# Recognition of a pyridoxamine 5'-phosphate oxidase family protein by a helical minibinder

The surface covered by the binder is a patch of largely nonpolar strand residues, bordered by loops rich in arginine, lysine and histidine. It belongs to a pyridoxamine 5'-phosphate oxidase family protein from Phycisphaerales.

Target sequence: MNLKDYFSQAQGLGVLATSDANGHVDVALYATPHIVDENTIGLIMRPRRSLDNIQKNPQAAYLFIEKTEGYKGVRLYLEKSGQENDPEKIHQLRRSHHGGDEERATLVYFSVTEVRPLVGDKTT

Starting binder, 66 residues: GISDREREMFALLARLIQLMLEKMSNEELEEYADIVGDLIEDPETEEDYEDAIRTLRELIEWLESQ

Co-folded model of the target and the binder:
Amino acid sequence: MNLKDYFSQAQGLGVLATSDANGHVDVALYATPHIVDENTIGLIMRPRRSLDNIQKNPQAAYLFIEKTEGYKGVRLYLEKSGQENDPEKIHQLRRSHHGGDEERATLVYFSVTEVRPLVGDKTT
Amino acid sequence: GISDREREMFALLARLIQLMLEKMSNEELEEYADIVGDLIEDPETEEDYEDAIRTLRELIEWLESQ
């Protein structure tokens, strides 16, 4: 799957799953990711539990649900690969402005290690 | 306990996501994903969870009324 082409057309909502070093999980809502290259996405994260988790455990999963009917979407399996804290650079990348503080946001880069469809397994 | 609050919060979140996908524009989805994300990401006390639960219920009621 070409992630840039997919997310350039996709409309929907995402959920990021993270965990701390002890395996305590957290989930958070995110809009469509920024596509850095064919195997790298970026998420603009605020200083909350998910950001703290990913700094202690780089493994994450991102579940994206398309607006369209039919249970369409993708699951991305992720590993943190870097970050960017410059507020000016982060501001230039944002597609919507919700009144949050860019100065406290972190752009976190993730390598995409696996791509699965949202409904990838047979009935359980 | 807090785990019961957390379970209730995520149940409401699941309903809210369904309504958001059904009723919101893409522009609204991007805005409200961030707002709701901030609301649910880092509750620590039972009061934090109760506040989140109350706001989620209000959003659900608003969307159901549309």

Helix 1 of the binder lays F10, I17 and L21 against the target's V27, L13, L29 and G12. Helix 2 adds A33 and V36 to this patch and presents acidic side chains to the target's R46, R48, R94 and R95. All structures and binding outcomes here are computed, and none has been measured. Each variant is compared with the template, the best design up to that point, and every mutation is in the binder.

## Helix 2 and the arginine border

L21A+E41G ranks lower than the starting template. The binder's L21 originally rests on the target's G12 and K67, while its E41 lies against target residues R48 to S50 and hydrogen-bonds to S50. With both side chains cut back, no reliable binding geometry emerges, and either loss could be responsible.

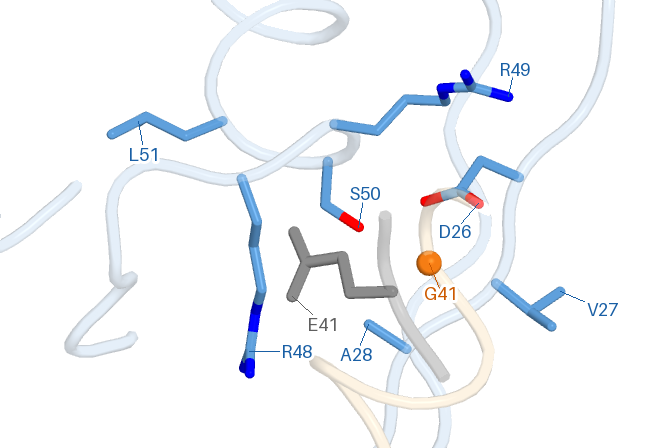
E41G beside target D26 and R48 to S50, with the old side chain gray, the new one orange and target residues blue. In every panel, a dashed line is a polar contact in that particular model; only those that persist from model to model count as bonds in the text.

D34E leaves predicted affinity about where it was. The longer acid keeps the salt bridge to target R94 and trades contact with H98 for a bridge to R46, while binder I17 loses touch with target L29. The gains and losses may simply cancel, and the template keeps D34.

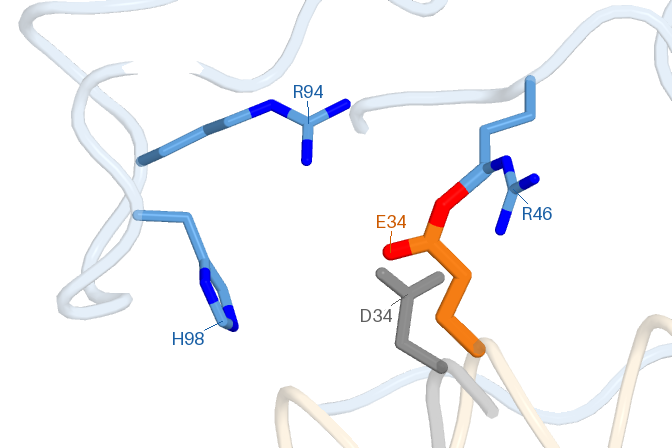
D34E with target R46, R94 and H98.

D34E+G37I is expected to be a weaker binder. Binder G37 has no steady contact in the template, and the variant cannot be placed with confidence. Since D34E alone is neutral, suspicion falls on the isoleucine, whose branched side chain may not fit.

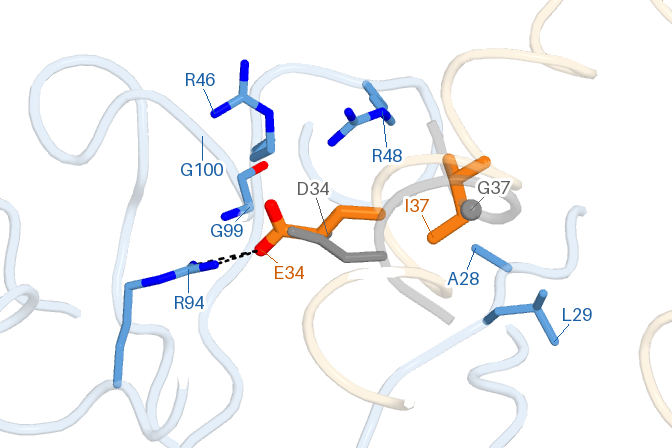
D34E+G37I near target A28, L29, R46, R48 and R94.

With D38N, the ranking is essentially unchanged. The aspartate bridges to target R46 and R48, whereas the neutral amide hydrogen-bonds to R46 alone, and binder E31 gains contact with target H98. This charge appears dispensable, but removing it brings no advantage, so D38 stays.

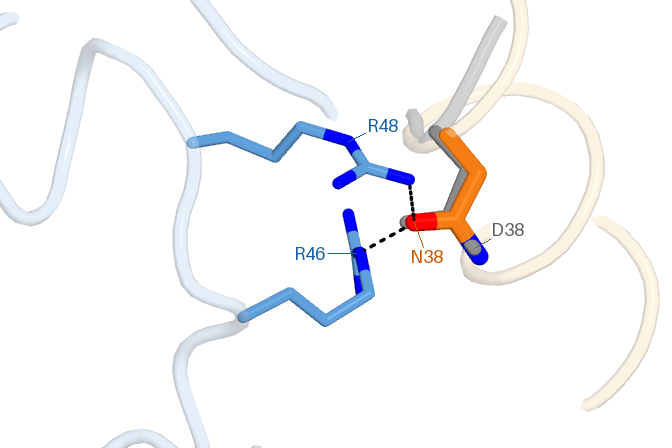
D38N with target R46 and R48.

Predicted affinity is lower for V36S+E41D. The serine replaces a nonpolar contact with target L29, and the shorter acid may fall short of target S50. The modelled complex is too uncertain to separate these explanations.

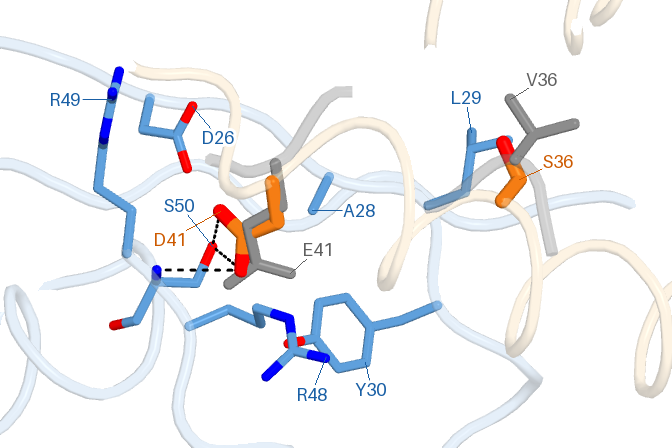
V36S+E41D near target L29 and R48 to S50.

L21K+E41D also ranks lower, again without a dependable structure. The lysine puts a positive charge where leucine touched target G12 and K67, which could cause repulsion. E41D is common to this variant and the previous one, but is not tested alone.

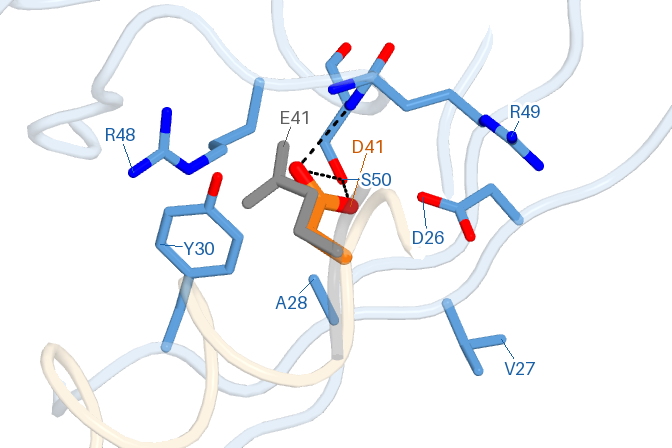
E41D near target D26 and R48 to S50.

## The nonpolar patch and its margins

M24I+L29S ranks about level with the template. In the template, the backbone of binder M24 hydrogen-bonds to target K67, and binder L29 leans on the same lysine. The variant has no trustworthy placement, so the tie is weak evidence that these positions are tolerant. Neither mutation is kept.

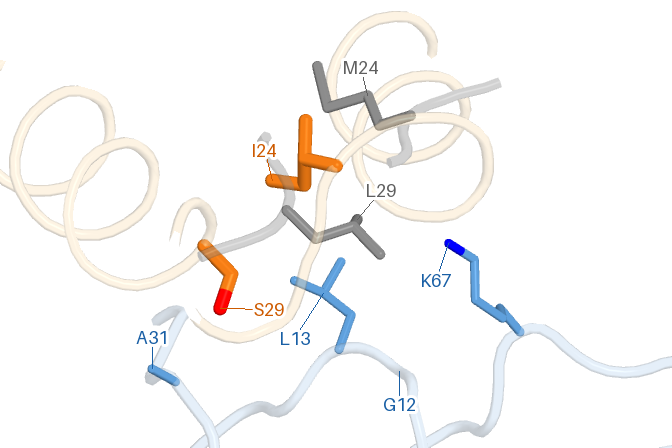
M24I+L29S near target G12, L13, A31 and K67.

L13N+I17K is predicted to bind more weakly. Binder L13 only grazes target L29, but I17 sits on the target's L13 and L29. Burying an amide and a charge against leucines is probably costly, although the model offers no firm arrangement to confirm it.

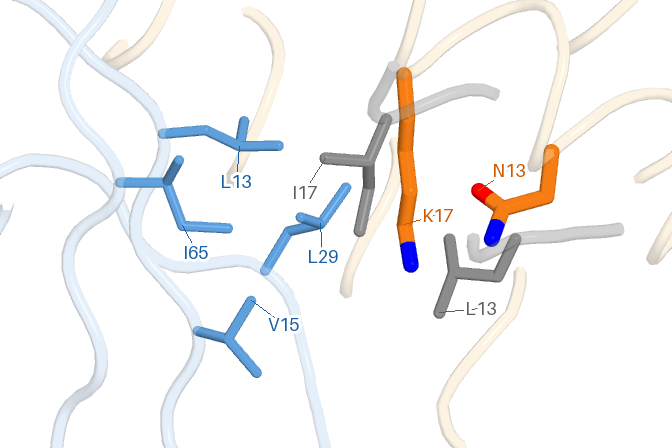
L13N+I17K facing target L13, V15, L29 and I65.

For G37F+D42Y, predicted affinity falls. One aromatic ring replaces the glycine, and the other replaces an aspartate that forms a salt bridge with target R49. No convincing complex results, and crowding and the lost charge are both plausible causes.

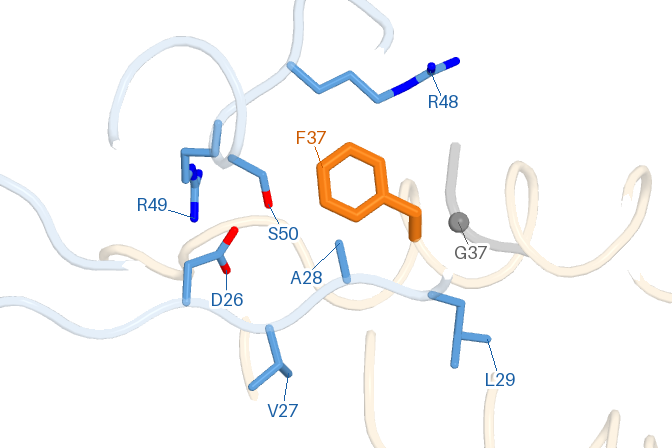
G37F near target A28, L29 and R48.

## Along the contact face of helix 2

N26E ranks higher and becomes the template. The asparagine touches only target Q11. The glutamate keeps that contact and also forms a salt bridge with target R95, so added length and negative charge seem to suit this basic loop. Elsewhere, binder E31 meets target H98, and binder E41 no longer lies close to the like-charged target D26.

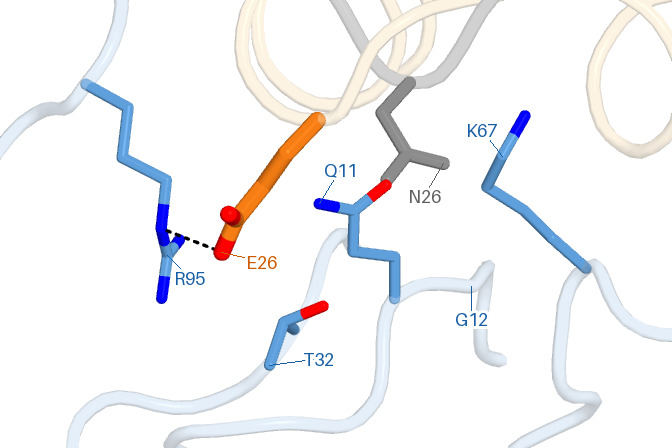
N26E with target Q11, T32, K67 and R95.

F10Y+G37S is expected to be a much stronger binder, and both mutations are carried forward. In the N26E template, neither position holds a steady contact. Now Y10 rests on target V27, while S37 lies against target R48 and hydrogen-bonds to the backbone of target L29. Binder E41 gains contact with target A28 and a bridge to R48, though it is again close to D26, and binder D42 loses its bridge to target R49.

Serine may be small enough to fit where isoleucine and phenylalanine seem not to, while supplying a hydroxyl for the exposed backbone. Its share of the gain cannot be separated from the tyrosine's.

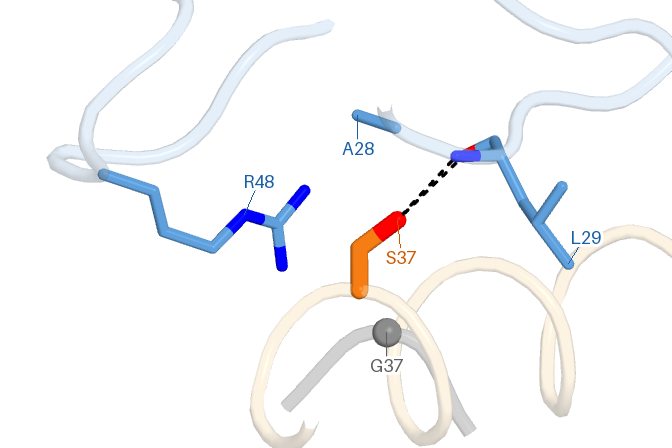
G37S with target A28, L29 and R48.

A33E+D34I ranks far lower than this new template. Binder A33 fits against target L29 and Y30, and D34 now bridges to target R46 and R48. The mutations reverse that pattern, putting charge on the nonpolar patch and hydrocarbon among the arginines. Either mismatch could explain why no well-defined complex is found.

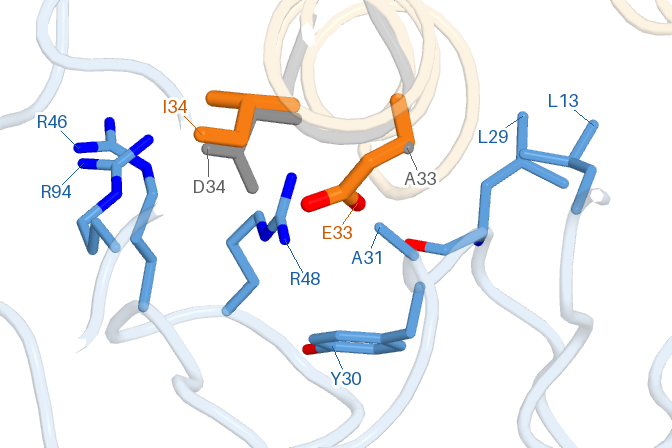
A33E+D34I near target L29, Y30, R46 and R48.

Predicted affinity drops sharply with E26R+E31D. R26 gives up the bridge to target R95 and hydrogen-bonds instead to the backbone of target F7, S8 and A10. D31 contacts target H97 in place of H98, and binder E30 loses its hydrogen bonds to the backbone of target R95 and S96. Other hydrogen bonds form but apparently do not compensate. The charge reversal is a likely cause, given the result for N26E, though D31 may contribute.

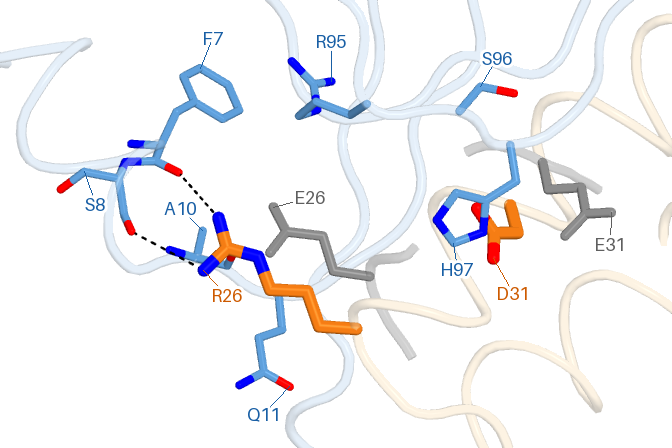
E26R+E31D with target F7, S8, A10, Q11, R95 and H97.

## The two ends of helix 2 and the neighboring helix

A33P+E41H is expected to bind far more weakly. The proline adds contacts with target L13 and A31, but proline within a helix removes a backbone hydrogen bond and may distort it. The histidine still touches target R48 yet loses the glutamate's salt bridge and its hydrogen bonds to R49 and S50. Either change could outweigh the extra packing.

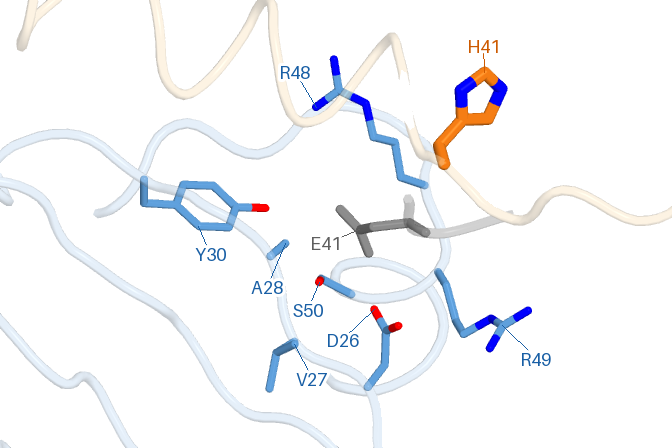
E41H near target D26, A28 and R48 to S50.

E27Q+S37A ranks much lower. Q27 only brushes target R95 and S96, against which the glutamate sat closely. A37 keeps contact with target R48 but has no hydroxyl to offer the backbone of target L29, and binder E41 loses its bridge to R48. This fits a role for the serine hydroxyl, although a charge is removed at the same time.

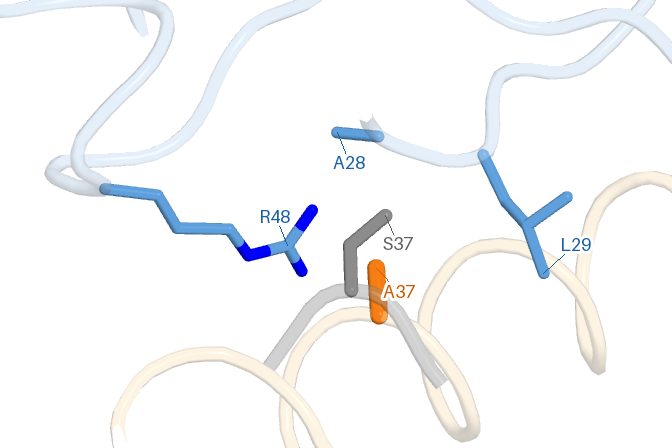
S37A with target A28, L29 and R48.

L13H+E27N likewise has a far lower predicted affinity. A polar ring replaces the binder leucine that now rests on target L29, and a short amide replaces the acid beside target R95 and S96. The binding mode is unresolved. Both variants that neutralize E27 fare badly, but each carries a second mutation.

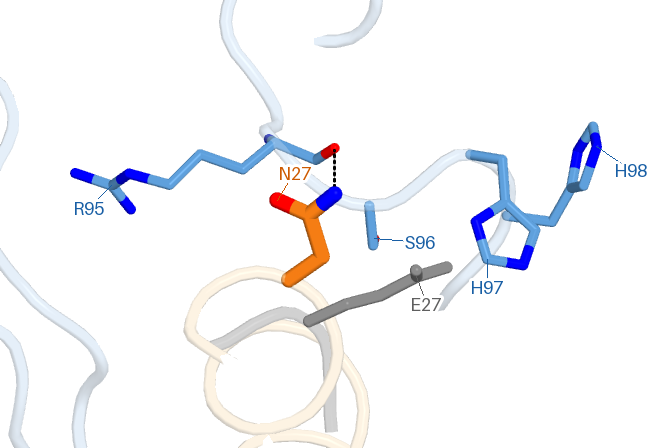
E27N near target R95 to H98.

E41L on its own ranks far below the template. Leucine retains contact with target R48 but loses the salt bridge and the hydrogen bonds to R49 and S50, and binder D34 also loses its bridge to R48. The glutamate's polar network thus appears to be worth much more than any repulsion from target D26. Every other replacement at this position also occurs in a lower-ranked variant.

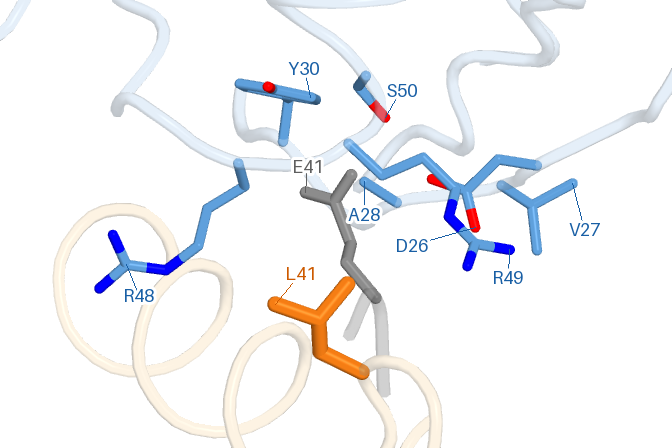
E41L near target D26, A28 and R48 to S50.

E22Q+L29M is predicted to be a stronger binder and is adopted. Position 22 makes only marginal contact with target K67, before and after. The methionine stays on target G12 and L13 but drops the leucine's contact with K67, and binder I17 loses contact with target L13. A flexible side chain may settle better here, but the contacts do not explain the gain.

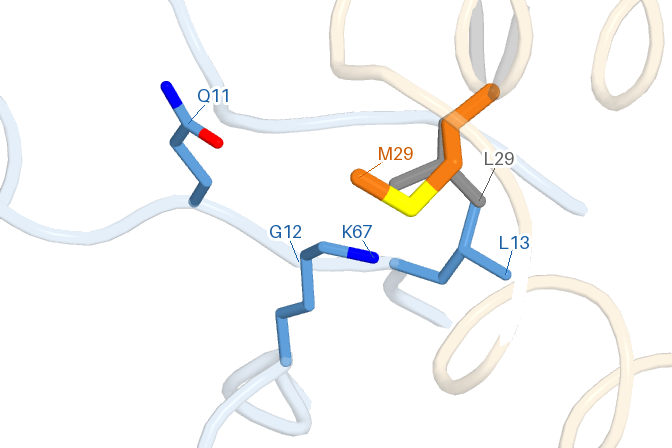
L29M with target Q11, G12, L13 and K67.

## The assembled interface

The best design overall carries F10Y+E22Q+N26E+L29M+G37S. It ranks far higher than the starting binder, and its interface is predicted with confidence.

Final sequence: GISDREREMYALLARLIQLMLQKMSEEEMEEYADIVSDLIEDPETEEDYEDAIRTLRELIEWLESQ

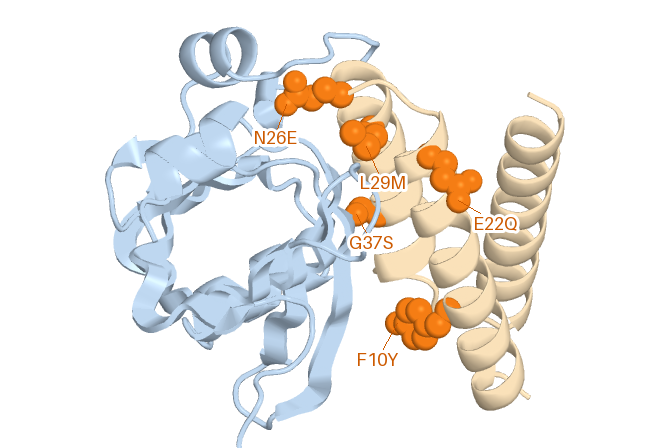
The final complex, with the target pale blue, the binder pale orange and the side chains that differ from the start shown as orange spheres.

The predictions favor a nonpolar center bordered by acids. The binder's Y10, I17, M20, L21, M29, A33 and V36 cover the target's G12, L13, V27, L29 and Y30. At binder position 37, the favored residue is a small one that can hydrogen-bond to the backbone of target L29.

Glutamates at binder positions 26 and 41 have the clearest support, each from a single mutation: E26 reaches target R95, and E41 engages target R48 to S50. Binder E27, E30 and D34 add contacts along the same basic border. There is some latitude at positions 34 and 38, where glutamate and asparagine respectively are neutral in the starting design.

With the caution that the evidence comes mostly from paired mutations, the predictions argue against polar or charged side chains on the nonpolar patch, bulk at 37, proline at 33, positive charge at 26, loss of the acid at 27 and replacement of the glutamate at 41.